Student: The site on this barstar barnase inhibitor from Mucilaginibacter gotjawali mixes greasy side chains with acidic ones and with loops whose backbone can form hydrogen bonds. How does a 94-residue minibinder cover the greasy parts without burying polar groups unpartnered?

The target sequence is: MEMNRIRFEETPRLYNPSLAFVAHLSGVTNKETLLSTLCKELKFPNYFGFNWDALYDLLRDFDWIKERRIVLVHDTLPILDYENLYTYVEILYDSVYDWKDDENHYLEVVFPKDCESIVKEILDNKINPAL

The starting binder is: NKNEELKEEFEKLIKSMEQYIYEIMRIVNSKKNDEESRKEIAEIIKEIIALAKEAFEIVKEMDSDDDEKELMKESIQNALSMVVFLVKIFLKRQ

Co-folded model of the target and the binder:
Amino acid sequence: MEMNRIRFEETPRLYNPSLAFVAHLSGVTNKETLLSTLCKELKFPNYFGFNWDALYDLLRDFDWIKERRIVLVHDTLPILDYENLYTYVEILYDSVYDWKDDENHYLEVVFPKDCESIVKEILDNKINPAL
Amino acid sequence: NKNEELKEEFEKLIKSMEQYIYEIMRIVNSKKNDEESRKEIAEIIKEIIALAKEAFEIVKEMDSDDDEKELMKESIQNALSMVVFLVKIFLKRQ
Repeated sequence: MEMNRIRFEETPRLYNPSLAFVAHLSGVTNKETLLSTLCKELKFPNYFGFNWDALYDLLRDFDWIKERRIVLVHDTLPILDYENLYTYVEILYDSVYDWKDDENHYLEVVFPKDCESIVKEILDNKINPAL
Repeated sequence: NKNEELKEEFEKLIKSMEQYIYEIMRIVNSKKNDEESRKEIAEIIKEIIALAKEAFEIVKEMDSDDDEKELMKESIQNALSMVVFLVKIFLKRQ
């Protein structure tokens, strides 16, 4: 499992690797806007249910996307209450690591470098601190 | 009209709060928990609180349905919640 599939970039909006499907998020200040923006930028199918379970399922699917490499870039960190931010980051982490090397897709997630401490705090609480 | 002007003003206030939150994030990410950094964060928090108060007054003044107002209030509350979380992270550091 590649450890660099969760990346921290100084200028996320300029992170646009070739041969990838790249989605950019910014300006999110609530859960409803987060889910609708993800739906738009990742081109979720019309049956998306606009809840965490539905997001979890679709981030493991991507059959509607041609590219194998899928990159979700957070130009800004979503401004959410702690429970929703924790849930979102947890879903992203699990989705990144659930894709295996021999599957049709893989997910890369990018956050702003400025929010590295927050994201790592959430991930440390989720993961046993061995790494 | 008036509701459109209020919505535009609200969006500017939220954007300003987001920018101040990023200033706090930069401090939390890169600076030591010392007196100077704590004072910097405190000054930024004062600005965020003032913006939040203005944003709440706009929501109160708007003539719109309860669902829209609740979503706007949620954005303000999320910004304040993020500040609290950032301060907790910063204060845990040596």

Tutor: It tries with its first and third helices. Every structure here, and every gain, loss or lack of change, is a computed estimate rather than a measurement. Mutations are always in the binder, and each mutant is compared with the running best, initially the starting design.

Student: What comes of Glu18 to Lys, Arg26 to Lys and Leu71 to Arg?

Tutor: Predicted binding is essentially unchanged, and the starting design stays. In the first helix, Lys18 gains a hydrogen bond to the backbone of target Gly27, but Lys26 lacks arginine's salt bridge to target Asp114. In the third, Arg71 only grazes target Glu32. Gains and losses may cancel.

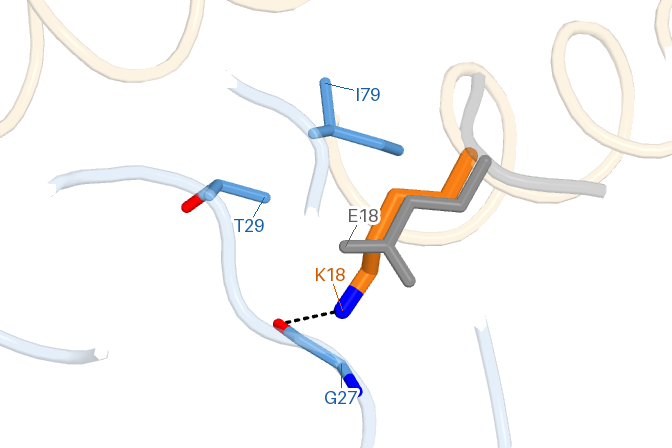
Glu18 to Lys beside target Gly27, Thr29 and Ile79, with the old side chain gray, the new one orange and target residues blue. Throughout, dashed lines are the polar contacts of just the one model drawn; the discussion ignores those that don't recur across predictions.

Student: And Ile21 to Tyr with Asn29 to Tyr?

Tutor: That mutant ranks far lower. Binder Ile21 hardly reaches target Ile79, whereas Asn29 hydrogen-bonds to the backbone of target Lys113 and Ser117 and to the serine's side chain. A bulky ring probably cannot copy that, but no reliable pose emerges to show it.

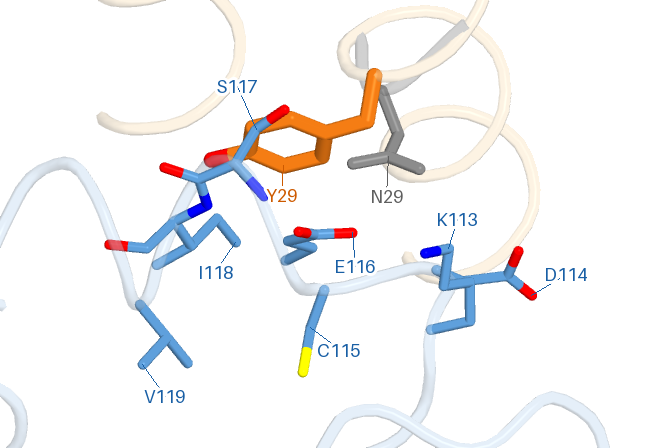
Asn29 to Tyr, overlaid on the earlier pose, near target Lys113, Asp114 and Ser117.

Student: What about Arg26 to His and Asn78 to Asp?

Tutor: Predicted binding is sharply reduced. Binder Asn78 hydrogen-bonds to the backbone of target Thr29 and Asp81. Aspartate loses both bonds and sets a negative charge near that same Asp81, which likely repels it. His26 also trades the salt bridge to target Asp114 for a hydrogen bond.

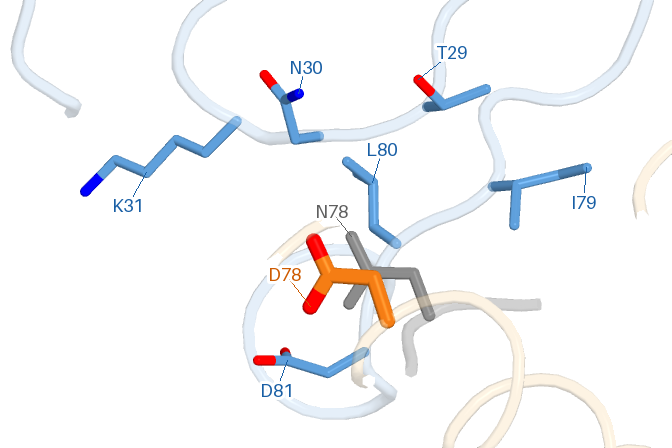
Asn78 to Asp among target Thr29, Leu80 and Asp81.

Student: How do Glu18 to Arg, Asn29 to Tyr and Leu71 to Tyr fare?

Tutor: They come out far behind in the prediction. The binder adopts a different pose, with Tyr29 against target Asp81, Tyr82 and Leu85, away from asparagine's old partners. Arg18 moves from target Ile79 to Thr76, and Tyr71 has no lasting contact.

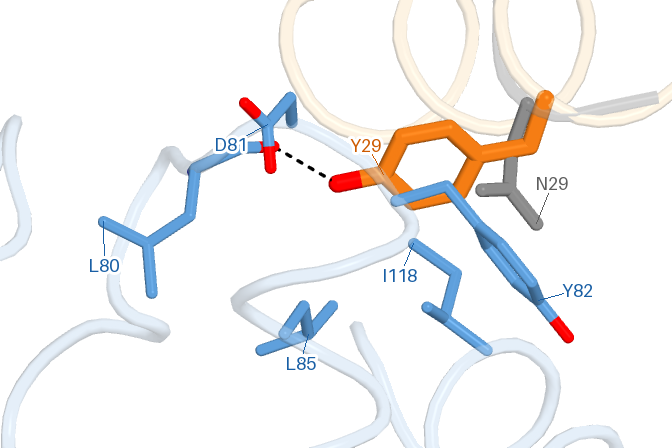
Asn29 to Tyr near target Asp81, Tyr82 and Leu85, with the old binder overlaid on the new pose.

Student: Suppose we take Asn78 to Leu and Ile89 to Phe.

Tutor: The mutant is predicted to bind much more weakly, and its placement is uncertain. Leucine's side chain cannot make asparagine's hydrogen bonds, and phenylalanine adds bulk where binder Ile89 meets target Ile118 and Glu121. Either could matter.

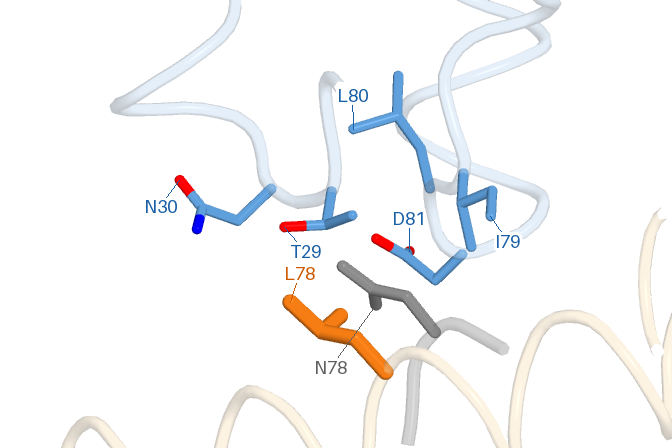
Asn78 to Leu near target Thr29, Ile79 and Asp81.

Student: What of Ile21 to Val, Ser81 to Asp and Met82 to Tyr?

Tutor: Together they are predicted to diminish binding greatly, leaving no trustworthy pose. Binder Ser81 lies against target Asp81, so aspartate could bring like charges together. Binder Met82 fits against target Ile79 and Leu85, where a rigid polar ring may sit poorly.

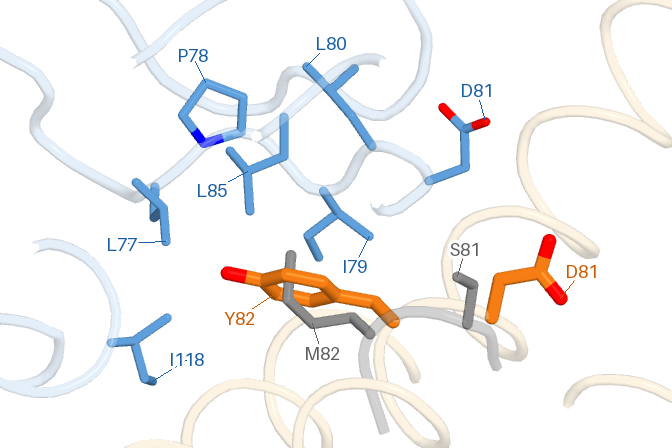
Met82 to Tyr and Ser81 to Asp near target Ile79, Asp81 and Leu85.

Student: And Leu86 to Ala with Ile89 to Tyr?

Tutor: This pair ranks about level and is not kept. Both original side chains touch target Ile118. Ala86 scarcely reaches it, and Tyr89 rests against target Ser117 and Glu121 instead, so those two contacts with Ile118 seem dispensable.

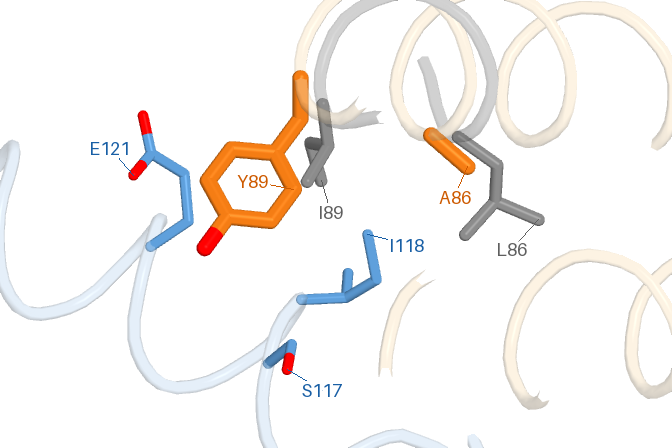
Ile89 to Tyr and Leu86 to Ala beside target Ser117, Ile118 and Glu121.

Student: How about Asn29 to Gln, Ser75 to Gln and Asn78 to Lys?

Tutor: Predicted binding falls steeply, with no dependable pose. All three replace short hydrogen-bonding side chains with longer ones, including binder Ser75, which bonds to target Thr29 and Asn30. Being polar is apparently not enough; reach may matter too.

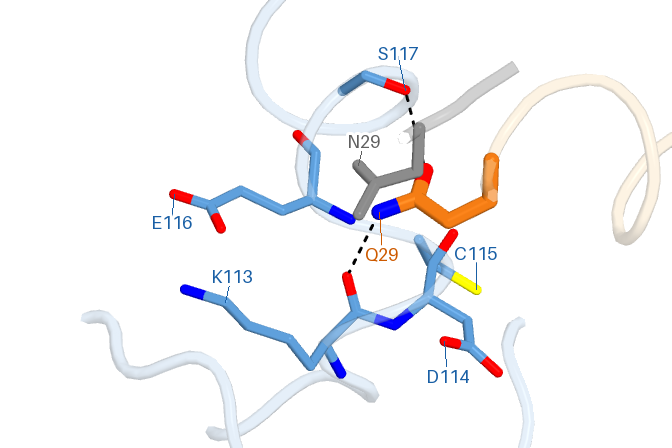
Asn29 to Gln near target Lys113, Asp114 and Ser117.

Student: What happens with Met82 to Trp and Phe85 to Leu?

Tutor: The mutant ranks much lower. Trp82 keeps methionine's partners, adds target Leu77 and hydrogen-bonds to the backbone of target Leu80. But binder Phe85 spans target Tyr82, Ile118, Glu121 and Ile122, and leucine retains only Tyr82. Uncovering that largely greasy patch may outweigh the additions.

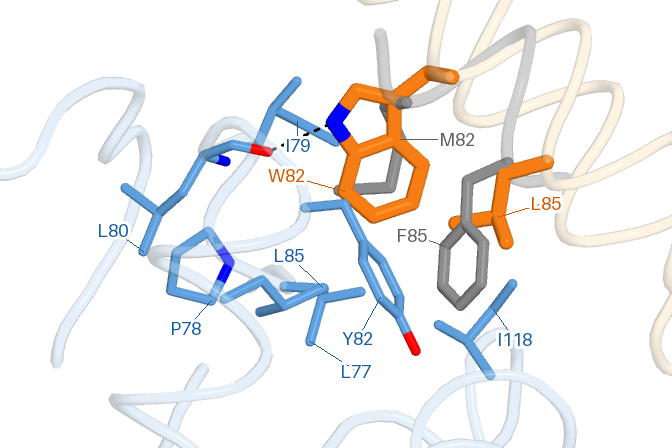
Met82 to Trp and Phe85 to Leu among target Leu77, Ile79, Tyr82 and Ile118.

Student: And Asn29 to Tyr, Met82 to Lys and Lys92 to His?

Tutor: They fall far behind in the prediction, and the binder finds no convincing position. Besides removing the Asn29 amide, they put a charge where methionine meets greasy target residues and give up the lysine that forms a salt bridge with target Glu121. The effects cannot be separated.

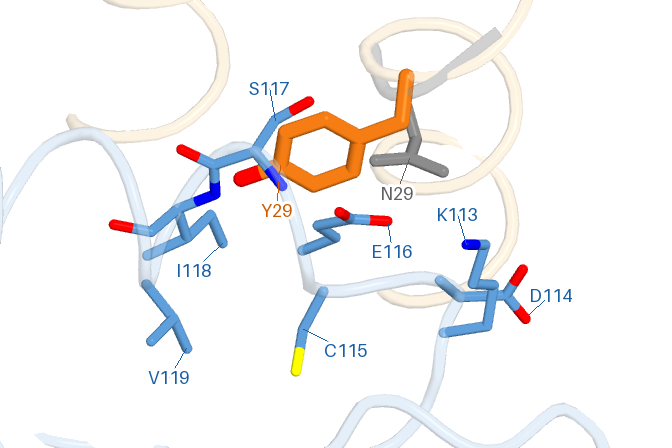
Asn29 to Tyr, superimposed on the earlier pose, beside target Lys113 through Val119.

Student: What do Asn29 to Gln and Ser75 to Thr do?

Tutor: Predicted binding is reduced. Gln29 keeps the hydrogen bonds to target Lys113 and Ser117, though it loses contact with Asp114. Thr75 touches target Thr29 but makes neither of serine's hydrogen bonds, perhaps because its methyl group hinders the hydroxyl's approach.

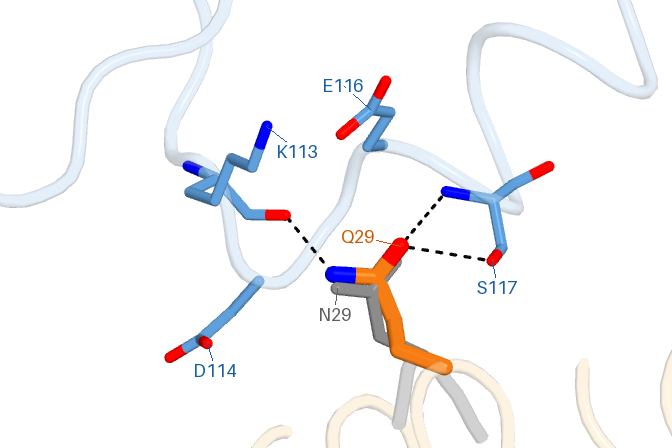
Asn29 to Gln facing target Lys113, Asp114 and Ser117.

Student: What about Asn3 to Asp and Leu86 to Ala?

Tutor: This mutant ranks higher and becomes the running best, carrying both mutations forward. Binder position 3 has no steady target contact before or after, and Ala86 gives up most of leucine's contact with target Ile118. The contacts do not explain the gain, and since Ala86 ranked level alongside Tyr89, neither mutation can claim it alone.

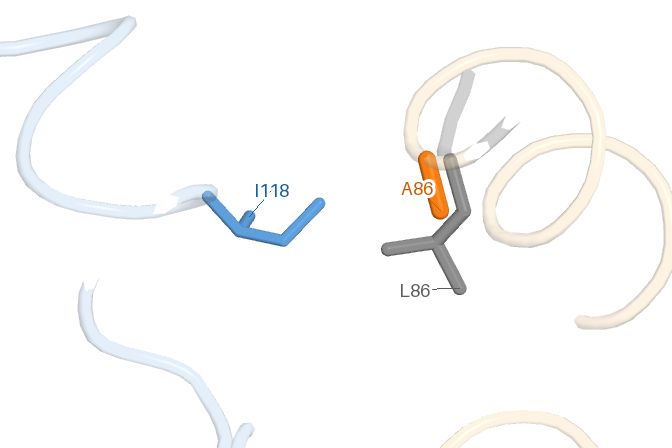
Leu86 to Ala beside target Ile118.

Student: On that background, how do Glu23 to Arg, Lys88 to Tyr and Ile89 to Val fare?

Tutor: They are predicted to boost binding, and all three join the running best. Val89 keeps isoleucine's contacts with target Ile118 and Glu121. Tyr88 brushes that glutamate, and binder Lys92 now nestles against it as well as forming its salt bridge. Arg23 makes no steady contact. A closer fit around Glu121 may help, but the credit belongs to the set.

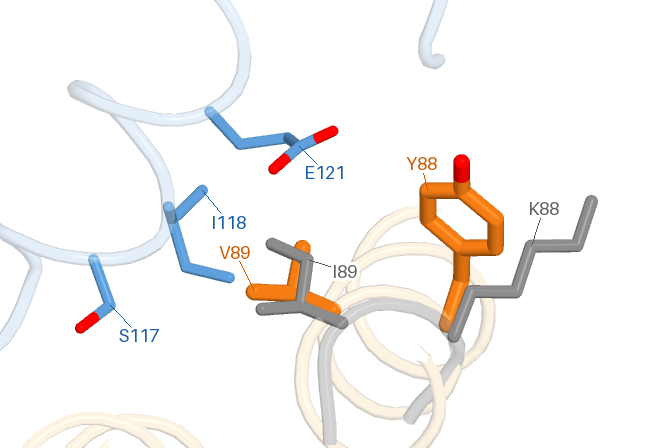
Ile89 to Val and Lys88 to Tyr near target Ser117, Ile118 and Glu121.

Student: And Arg26 to Lys, Val28 to Ser and Ser81 to Met?

Tutor: That mutant is predicted to bind more weakly. Lys26 again lacks the salt bridge to target Asp114. In the running best, binder Ser81 touches target Asp81 and hydrogen-bonds to the backbone of target Tyr82; methionine loses the bond and most of the contact. Position 28 only skims target Ser117 either way.

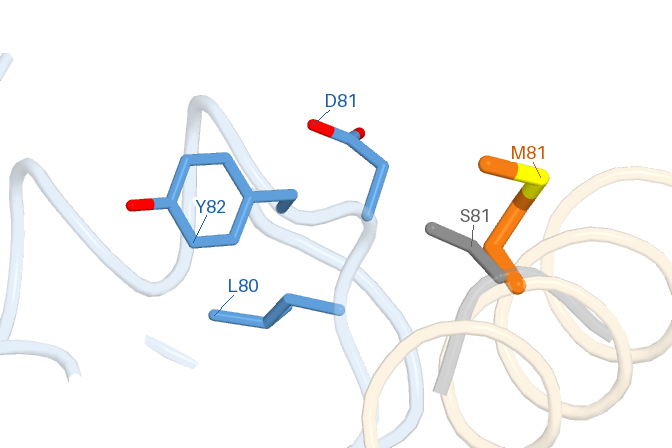
Ser81 to Met beside target Leu80, Asp81 and Tyr82.

Student: What comes of Asn29 to Tyr, Asn78 to Ser and Ala79 to Trp?

Tutor: Predicted binding is greatly reduced, and no pose is credible. Both asparagines that grip the target's backbone are gone, and a large ring replaces an alanine that just reaches target Ile79. Lost hydrogen bonds and crowding are both plausible.

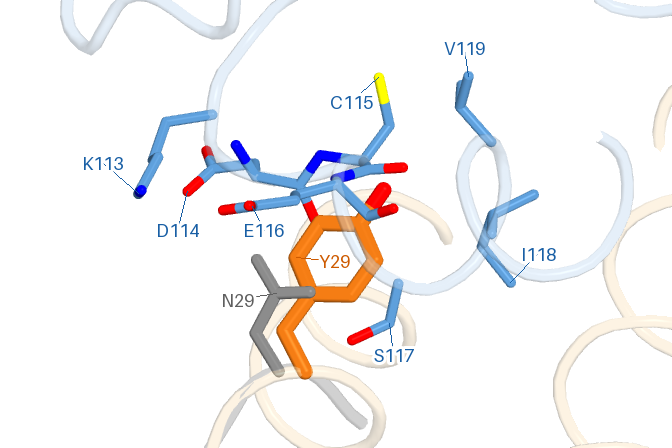
Asn29 to Tyr, placed on the earlier pose, near target Lys113, Asp114 and Ser117.

Student: How about Glu18 to Arg, Met25 to Tyr and Arg26 to Gln?

Tutor: The trio comes out behind in the prediction. Arg18 still touches target Ile79, and Tyr25 keeps methionine's contacts with target Cys115 and Ile118 while adding Leu77. Gln26 offers target Asp114 a hydrogen bond in place of a salt bridge. That loss may contribute, though Lys26 shared it in a mutant that ranked level.

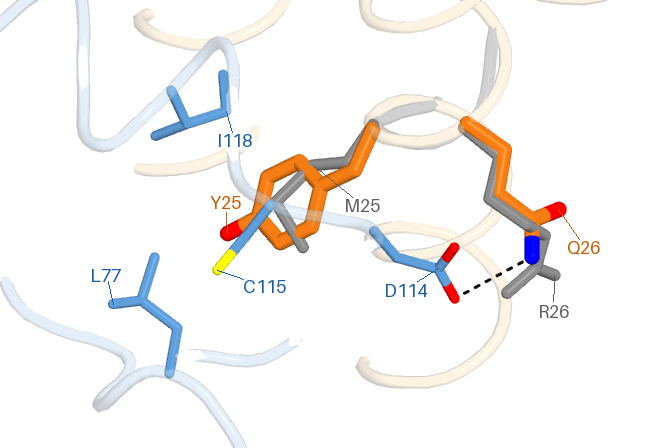
Met25 to Tyr and Arg26 to Gln near target Leu77, Asp114, Cys115 and Ile118.

Student: And Arg26 to Val with Leu71 to Phe?

Tutor: It ranks lower. Val26 touches target Asp114 but has no charge to pair with it. Phe71 lies against target Glu32 as leucine does, while binder Glu74 now sits near that like charge. Binder Tyr22 and Asn29 also lose hydrogen bonds to the target's backbone, so the cost may be spread out.

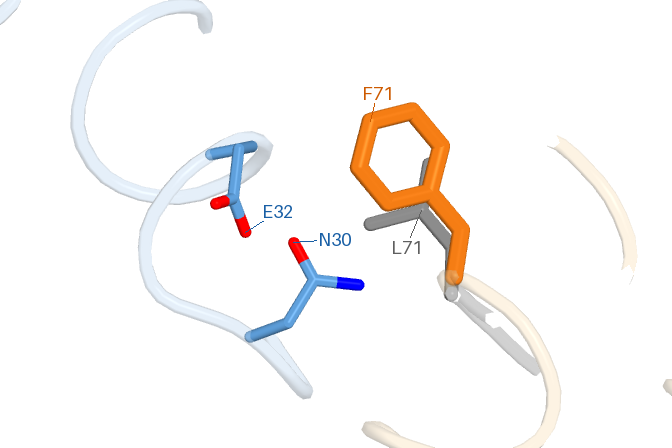
Leu71 to Phe beside target Asn30 and Glu32.

Student: What of Asn78 to Arg, Ala79 to Leu and Ala86 to Ile?

Tutor: Binding is predicted to be much weaker. Leu79 and Ile86 make firmer contact with target Ile79 and Ile118, respectively. However, Arg78 loses the hydrogen bond to the backbone of target Asp81, keeping the one to Thr29, and binder Met25 leaves target Cys115 and Ile118. The extra bulk may disturb how the helices sit.

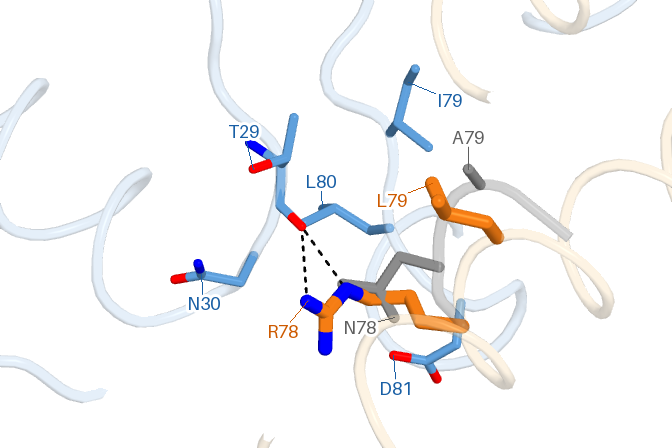
Asn78 to Arg and Ala79 to Leu among target Thr29, Ile79 and Asp81.

Student: And Arg26 to Ile, Asn29 to Tyr and Lys92 to Glu?

Tutor: This mutant ranks far lower, without a reliable pose. It removes the positive partners of target Asp114 and Glu121, puts an acid where it could repel the latter, and discards the Asn29 amide.

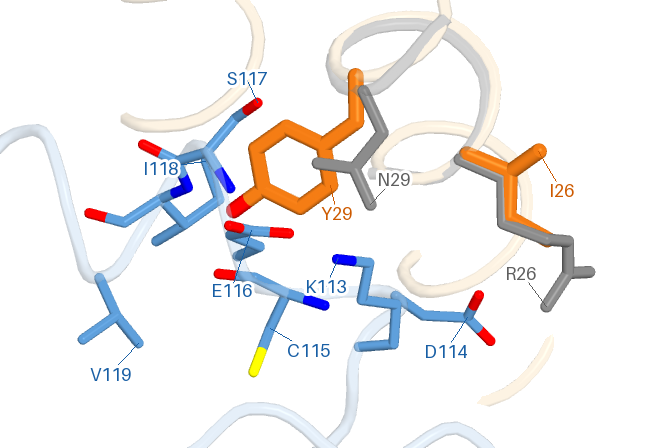
Asn29 to Tyr and Arg26 to Ile, overlaid on the earlier pose, near target Lys113, Asp114 and Ser117.

Student: Which design is best overall?

Tutor: The one carrying Asn3 to Asp, Glu23 to Arg, Leu86 to Ala, Lys88 to Tyr and Ile89 to Val. It ranks higher than the start, with a confidently predicted interface.

Its sequence is: NKDEELKEEFEKLIKSMEQYIYRIMRIVNSKKNDEESRKEIAEIIKEIIALAKEAFEIVKEMDSDDDEKELMKESIQNALSMVVFAVYVFLKRQ

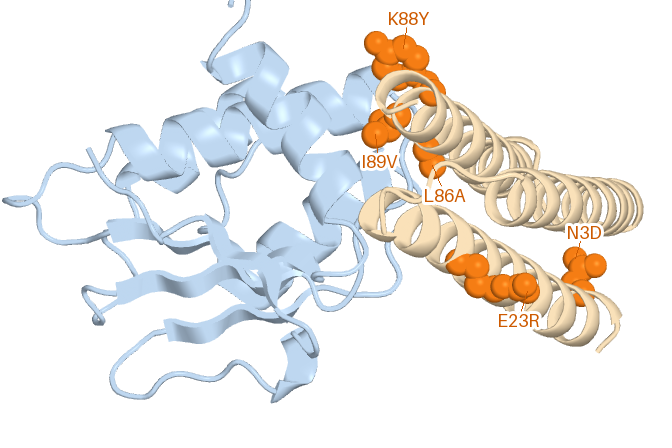
The final complex, with the target pale blue, the binder pale orange and side chains that differ from the start as orange spheres.

Student: So what does this target want from a binder?

Tutor: The predictions favor short polar side chains facing its loops. Binder Asn29 bonds to the backbone of target Lys113, Asp114 and Ser117, and Asn78 to that of Thr29 and Asp81, supported by the binder's Ser75 and Ser81. Every mutant altering any of these four ranks lower, though always with other mutations present.

Between the loops, the predictions favor greasy cover from binder Met25, Met82 and Phe85 over the target's Ile79, Leu85 and Ile118, with binder Tyr22 bonding to the backbone of target Leu77. Binder Arg26 and Lys92 supply positive partners for target Asp114 and Glu121, while smaller side chains suffice at binder positions 86 and 89.

They argue against a ring at binder position 29, shrinking Phe85, or placing acids near target Asp81 and Glu121. Added bulk that brings new contacts at the expense of existing hydrogen bonds is not expected to pay.